# Single replacements in a nanobody against a minor tail protein

The starting design was a 113-residue nanobody (VHH) directed against a minor tail protein.

Target sequence: MSTAMAPATVGSILTTVEDLDALPVGTIVLGDPEGTHSYEDNRQLALQKRSDGDSPAYWFPSWDTDIFNAIASDEAVERFHLGPFQVLWLPPAG

Starting nanobody sequence: QVQLQESGGGLVQPGGSLRLSCAASGTDHEILSMGWYRQAPGKERELVASINFRGNTKYAESVEGRFTISRDNVKNTLYLQMNSLKPEDTAMYYCRDDLFGSWGQGTQVTVSS

Predicted complex (target, then binder):
Amino acid sequence: MSTAMAPATVGSILTTVEDLDALPVGTIVLGDPEGTHSYEDNRQLALQKRSDGDSPAYWFPSWDTDIFNAIASDEAVERFHLGPFQVLWLPPAG
Amino acid sequence: QVQLQESGGGLVQPGGSLRLSCAASGTDHEILSMGWYRQAPGKERELVASINFRGNTKYAESVEGRFTISRDNVKNTLYLQMNSLKPEDTAMYYCRDDLFGSWGQGTQVTVSS
């Protein structure tokens, strides 16, 4: 059985650290797109993958470009359970 | 649903100290980033201090060196140690989950000679 991953497209639902790590820098995702967590507050957090070129890429909340609130893929998936993630936008190739 | 409850406010003379606490409950997840905000009468609510999951902190210029934010991740509790209090620090103080926007009810701090 092939394990090769097709590239994610806009609308793809992703759930794993590996899926998030494979996305290009610049990608925008929406966490908990169906709003299924038990909280009354909206936990649908839009995140953009960013890198300065010399450090690992992080996911930044749409309202903040400061690394202070930036989230690694494993933190987003495994620590804070922000998933699943829907791809909202992919950067252009090249 | 995250619920935030502040305590520790009160009346204190200039130069005095207070320690505020904010207990967080009602969530299955650790809160990524938390902050203390304050609002004096007739003014906009302003950030006082923030702390993220990694322990990094930020402070408003007006409180830097006098206030210290900290958290206890085991108890899900946020603290603000306020030293060298000035009348200008008089305000209602709120804790907040900075990523998702949940607010506490507030605790009053009054610094008066």

Residues are numbered sequentially along each chain, not by an antibody scheme. All structures and effects on binding described here were computed, not measured.

All three of the nanobody's binding loops met the target. In CDR1, His29, Glu30 and Leu32 lay against target Ile71 and the stretch from Arg79 to His81, while Ser33 hydrogen-bonded to target Asn69. CDR2 surrounded the target's helical Phe68 and formed salt bridges with its Asp66 and Glu75. In CDR3, Leu99 rested on target Pro61 and Trp63, and Phe100 on target Arg43 and Leu45.

Each mutant was made from, and compared with, the best design so far, called the template.

## 1. Tyrosine in place of Phe100

Tyrosine in place of Phe100 in CDR3 was predicted to be neutral. The new ring still lay against target Arg43, and the residue's backbone now hydrogen-bonded to it, but contact with target Leu45 was lost. Nanobody Gln1 also gained a backbone hydrogen bond with target Tyr39. The gains and the loss may have cancelled, and the template kept phenylalanine.

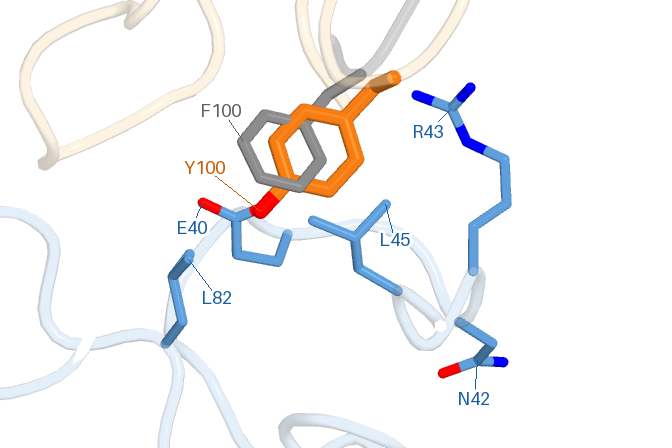
Tyrosine (orange) in place of Phe100 (gray), with target residues including Arg43 and Leu45 in blue. Only one of the repeated predictions is pictured each time, with dashes for its possible hydrogen bonds; only those that persist from model to model count as bonds in the text.

## 2. Phenylalanine in place of Asp98

With phenylalanine in place of Asp98 in CDR3, predicted binding was reduced. Aspartate had only grazed target Trp63, and the mutant could not be placed reliably on the target, so contacts do not explain the result. A bulky ring may have disturbed the loop's shape. Aspartate was retained.

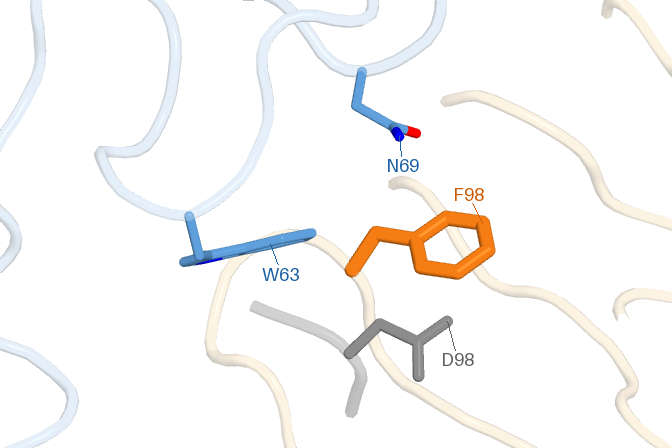
Phenylalanine in place of Asp98, with target Trp63 and Asn69.

## 3. Arginine in place of Phe53

Arginine in place of Phe53 in CDR2 had a negative predicted effect and was discarded. The phenyl ring had rested on Arg79 and Phe80 in a target helix. The mutant's position was uncertain, but losing an aromatic contact and bringing a positive charge near target Arg79 are both plausible costs.

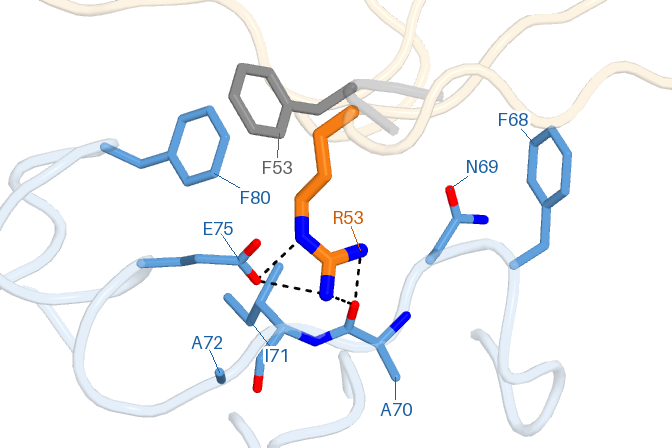
Arginine in place of Phe53, with target Ile71, Glu75 and Phe80.

## 4. Threonine in place of His29

Threonine in place of His29 in CDR1 left predicted binding unchanged. Histidine had leaned against target His81, whereas the smaller threonine hydrogen-bonded to target Arg43. One interaction apparently compensated for the other, and the template stayed as it was.

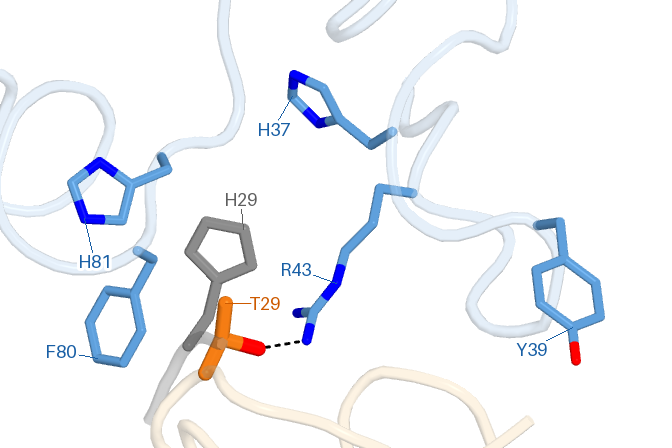
Threonine in place of His29, with target Tyr39, Arg43 and His81.

## 5. Tyrosine in place of Arg54

The mutant with tyrosine in place of Arg54 in CDR2 was predicted to be neutral. Arginine had formed a salt bridge with target Glu75 and a hydrogen bond to the backbone of target Ala70. Tyrosine instead lay against Glu75 and hydrogen-bonded to it.

Elsewhere, nanobody Glu30 lost its salt bridge to target Arg79 but stayed in contact, while nanobody His29 and Leu32 reached target Phe80 and Asn69, respectively. Added packing may have offset the lost charge pairs. Arginine was kept.

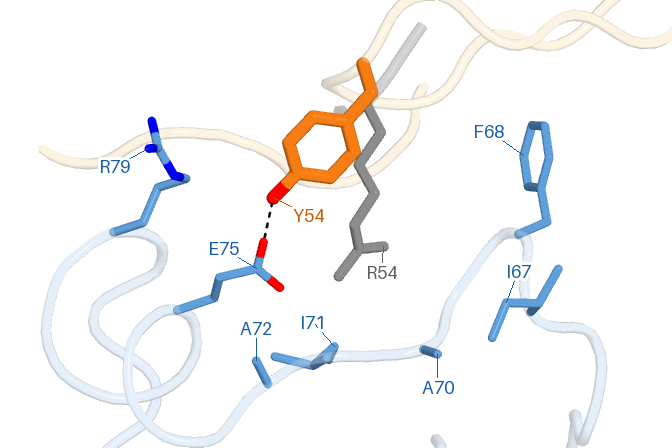
Tyrosine in place of Arg54, with target Ala70, Glu75 and Arg79.

## 6. Tyrosine in place of Ser102

With tyrosine in place of Ser102 in CDR3, predicted binding was unchanged. Serine had scarcely reached target Asp41, whereas the longer tyrosine hydrogen-bonded to its backbone. Bonds at the rim of an interface compete with water, which may be why this one added little. The replacement was not adopted.

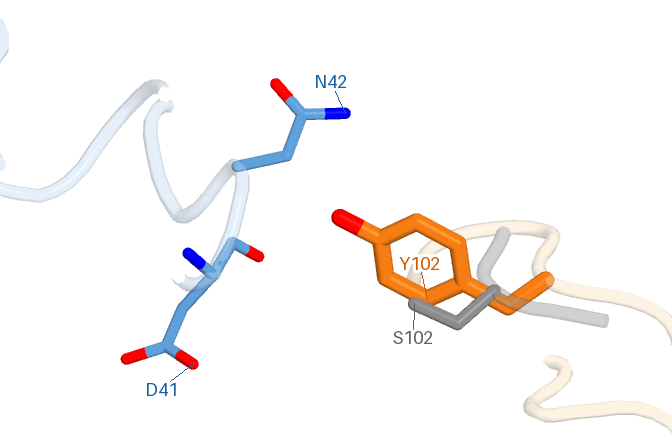
Tyrosine in place of Ser102, with target Asp41 and Asn42.

## 7. Isoleucine in place of Leu32

Isoleucine in place of Leu32 in CDR1 was predicted to be beneficial. Both isomers sat against the hydrophobic target residues Ile71 and Phe80. Nanobody Gln1 gained a backbone hydrogen bond with target Tyr39, but this had also appeared in the neutral first mutant, so it is a doubtful explanation. Isoleucine branches closer to the backbone and may have fitted the patch better. This mutant became the template.

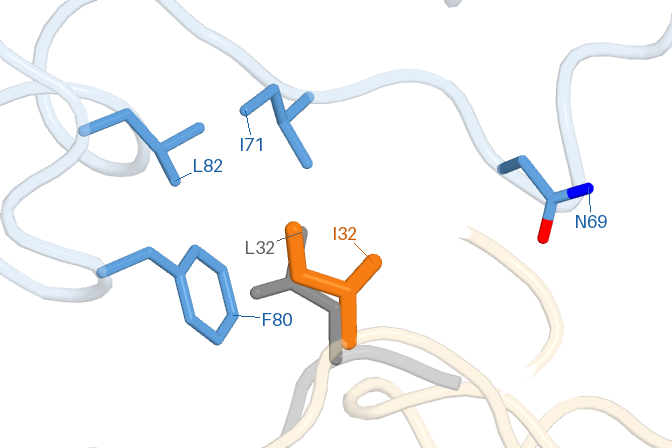
Isoleucine in place of Leu32, with target Ile71, Phe80 and Leu82.

## 8. Serine in place of Asn52

Serine in place of Asn52 in CDR2 was predicted to be deleterious. Asparagine had both touched target Phe68 and hydrogen-bonded to its backbone. Serine preserved the contact but not the bond, probably because it was too short. Asparagine remained in the template.

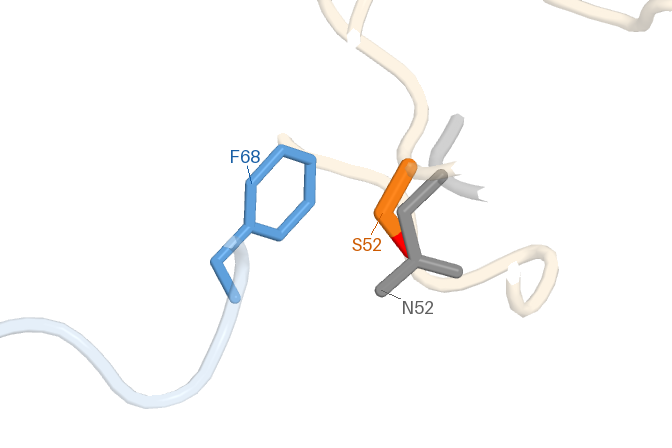
Serine in place of Asn52, with target Phe68.

## 9. Glutamate in place of His29

For glutamate in place of His29 in CDR1, the predicted effect was positive. In the current template, histidine touched target His81 and hydrogen-bonded to target Arg43. Glutamate bonded to His81 instead, while lying against both that residue and target Tyr39. A carboxylate is a good acceptor for a histidine ring, and closer engagement of His81 may explain why glutamate helped where threonine had not. The replacement joined Ile32 in the template.

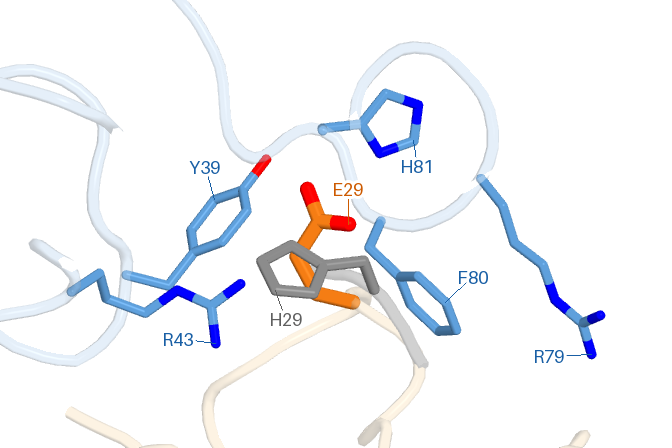
Glutamate in place of His29, with target Tyr39, Arg43 and His81.

## 10. Leucine in place of Glu30

Leucine in place of Glu30 in CDR1 reduced predicted binding. Both side chains touched target Phe80, but only glutamate could form the salt bridge with target Arg79. Unlike in the fifth mutant, no new contacts accompanied the loss of this bridge, which may account for the cost. Glutamate was retained.

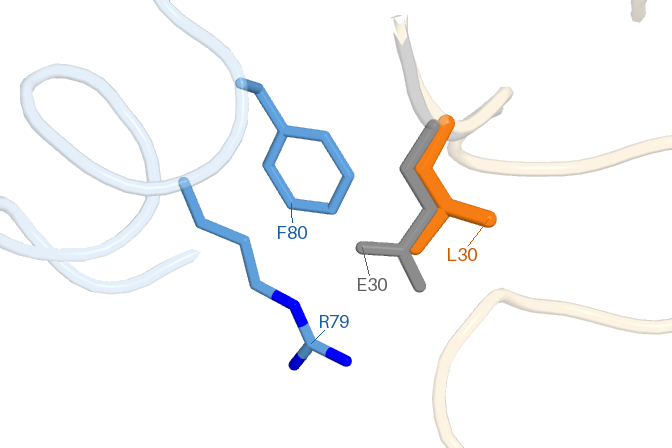
Leucine in place of Glu30, with target Arg79 and Phe80.

## 11. Isoleucine in place of Leu99

With isoleucine in place of Leu99 in CDR3, predicted binding was improved. In the template, leucine now lay against target Leu45, Pro61 and Asn69. Isoleucine exchanged Pro61 for Trp63, whose broad ring may have offered a better hydrophobic surface. The gain came even though nanobody Glu29 lost contact with target Tyr39. Ile99 was carried forward with Glu29 and Ile32.

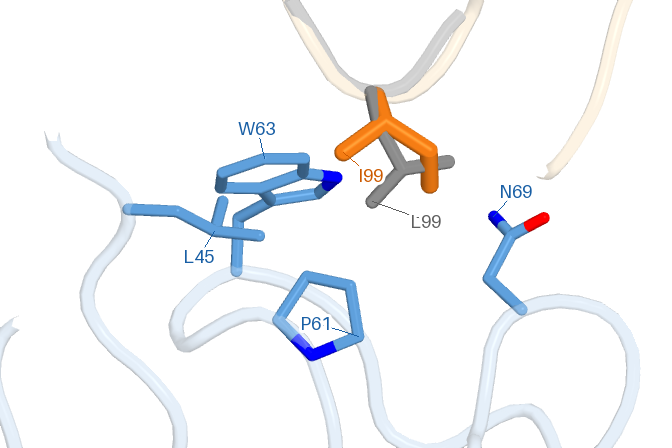
Isoleucine in place of Leu99, with target Leu45, Pro61, Trp63 and Asn69.

## 12. Phenylalanine in place of Gly26

Phenylalanine in place of Gly26 in CDR1 had no clear predicted effect. Despite its size, it only brushed target Tyr39, as glycine had, which suggests that the position lay at the edge of the interface. The template was unaltered.

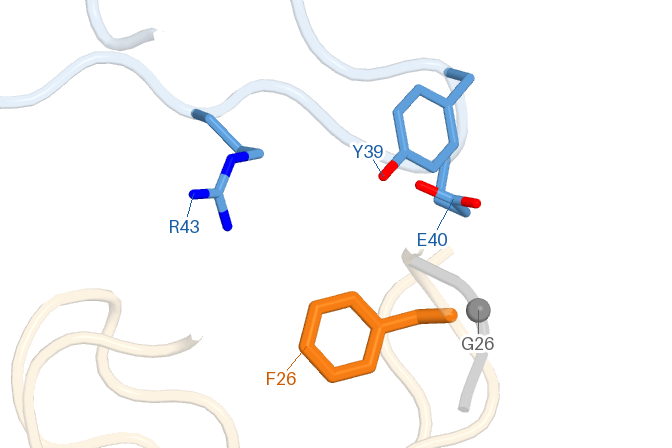
Phenylalanine in place of Gly26, with target Tyr39, Glu40 and Arg43.

## 13. Aspartate in place of Gly26

Aspartate in place of Gly26 was predicted to be neutral. The faint contact with target Tyr39 disappeared, and no persistent one replaced it. Since neither a ring nor a charge mattered here, the position probably contributed little. Glycine stayed.

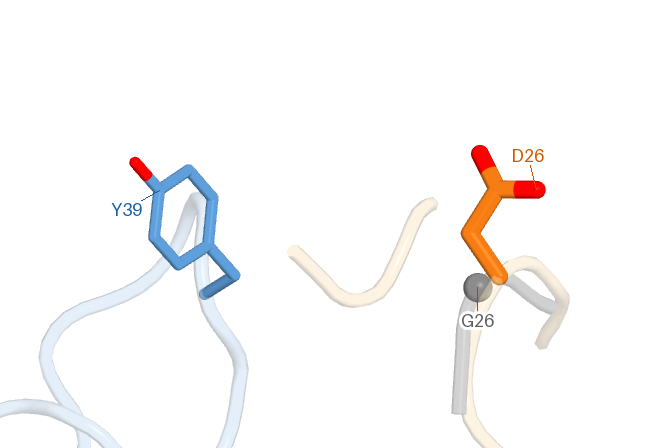
Aspartate in place of Gly26, with target Tyr39.

## 14. Valine in place of Ile51

Valine in place of Ile51 in CDR2 left predicted binding unchanged and was not kept. Both residues made only marginal contact with target Phe68, so shortening the side chain presumably took little from the interface.

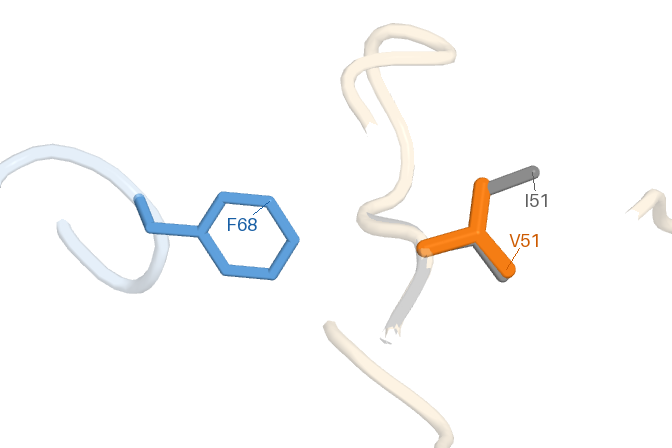
Valine in place of Ile51, with target Phe68.

## 15. Serine in place of Asn52

Serine in place of Asn52, now in the template carrying Glu29, Ile32 and Ile99, again had a negative predicted effect. The hydrogen bond to the backbone of target Phe68 was lost as before. Nanobody Ile32 also gained contact with target Leu82, while nanobody Phe53 parted from target Ile71. The missing bond, common to both serine mutants, was the likeliest cause, and asparagine was kept.

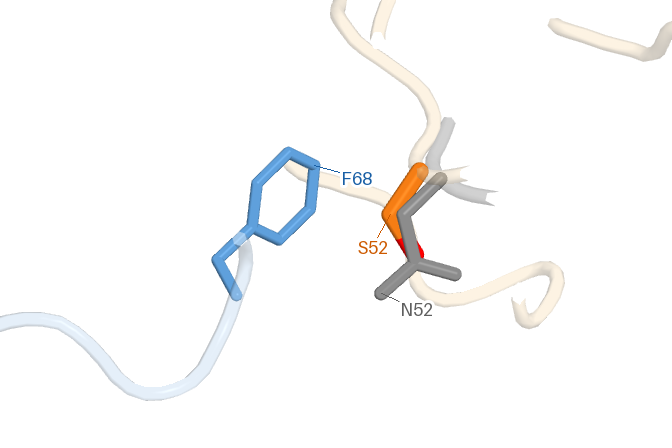
Serine in place of Asn52, shown beside target Phe68.

## 16. Methionine in place of Ser50

Methionine in place of Ser50 in CDR2 was predicted to be neutral. Like serine, it rested against target Phe68, but nanobody Ile32 lost contact with target Ile71. Any benefit from the larger, nonpolar side chain may have been offset by that shift. The template kept serine.

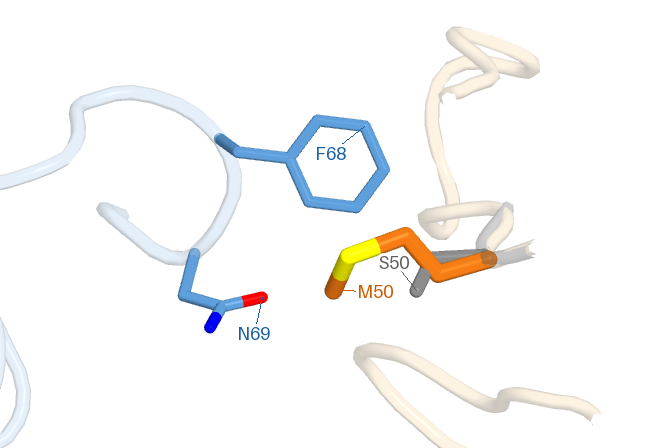
Methionine in place of Ser50, with target Phe68 and Asn69.

## The final design

The best design carried glutamate in place of His29, isoleucine in place of Leu32 and isoleucine in place of Leu99. Its predicted binding was greatly improved over the start, and its interface was modelled with confidence.

Final nanobody sequence: QVQLQESGGGLVQPGGSLRLSCAASGTDEEIISMGWYRQAPGKERELVASINFRGNTKYAESVEGRFTISRDNVKNTLYLQMNSLKPEDTAMYYCRDDIFGSWGQGTQVTVSS

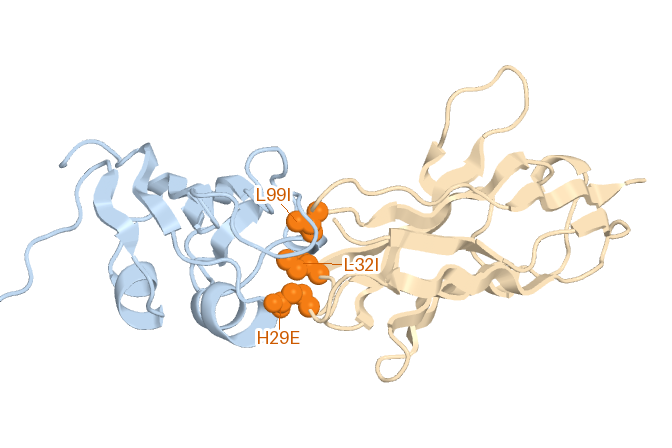
The final complex, with the target in pale blue, the nanobody in pale orange and its Glu29, Ile32 and Ile99 side chains as orange spheres.

## What this target wants from a binder

The predictions favored well-fitted hydrophobic side chains on two patches. Binder Ile32 and Phe53 covered target Ile71 and Phe80, while binder Ile99 met target Leu45 and Trp63. Isoleucine was preferred to leucine at both 32 and 99, and either phenylalanine or tyrosine served at 100.

Around these patches, the predictions favored specific polar partners: binder Glu29 for target His81, binder Glu30 for target Arg79, and binder Asn52 for the backbone of target Phe68. The replacements tried at binder positions 26, 50, 51, 54 and 102 were tolerated but brought no clear gain. The changes to avoid, by prediction, were leucine at 30, serine at 52, arginine at 53 and phenylalanine at 98.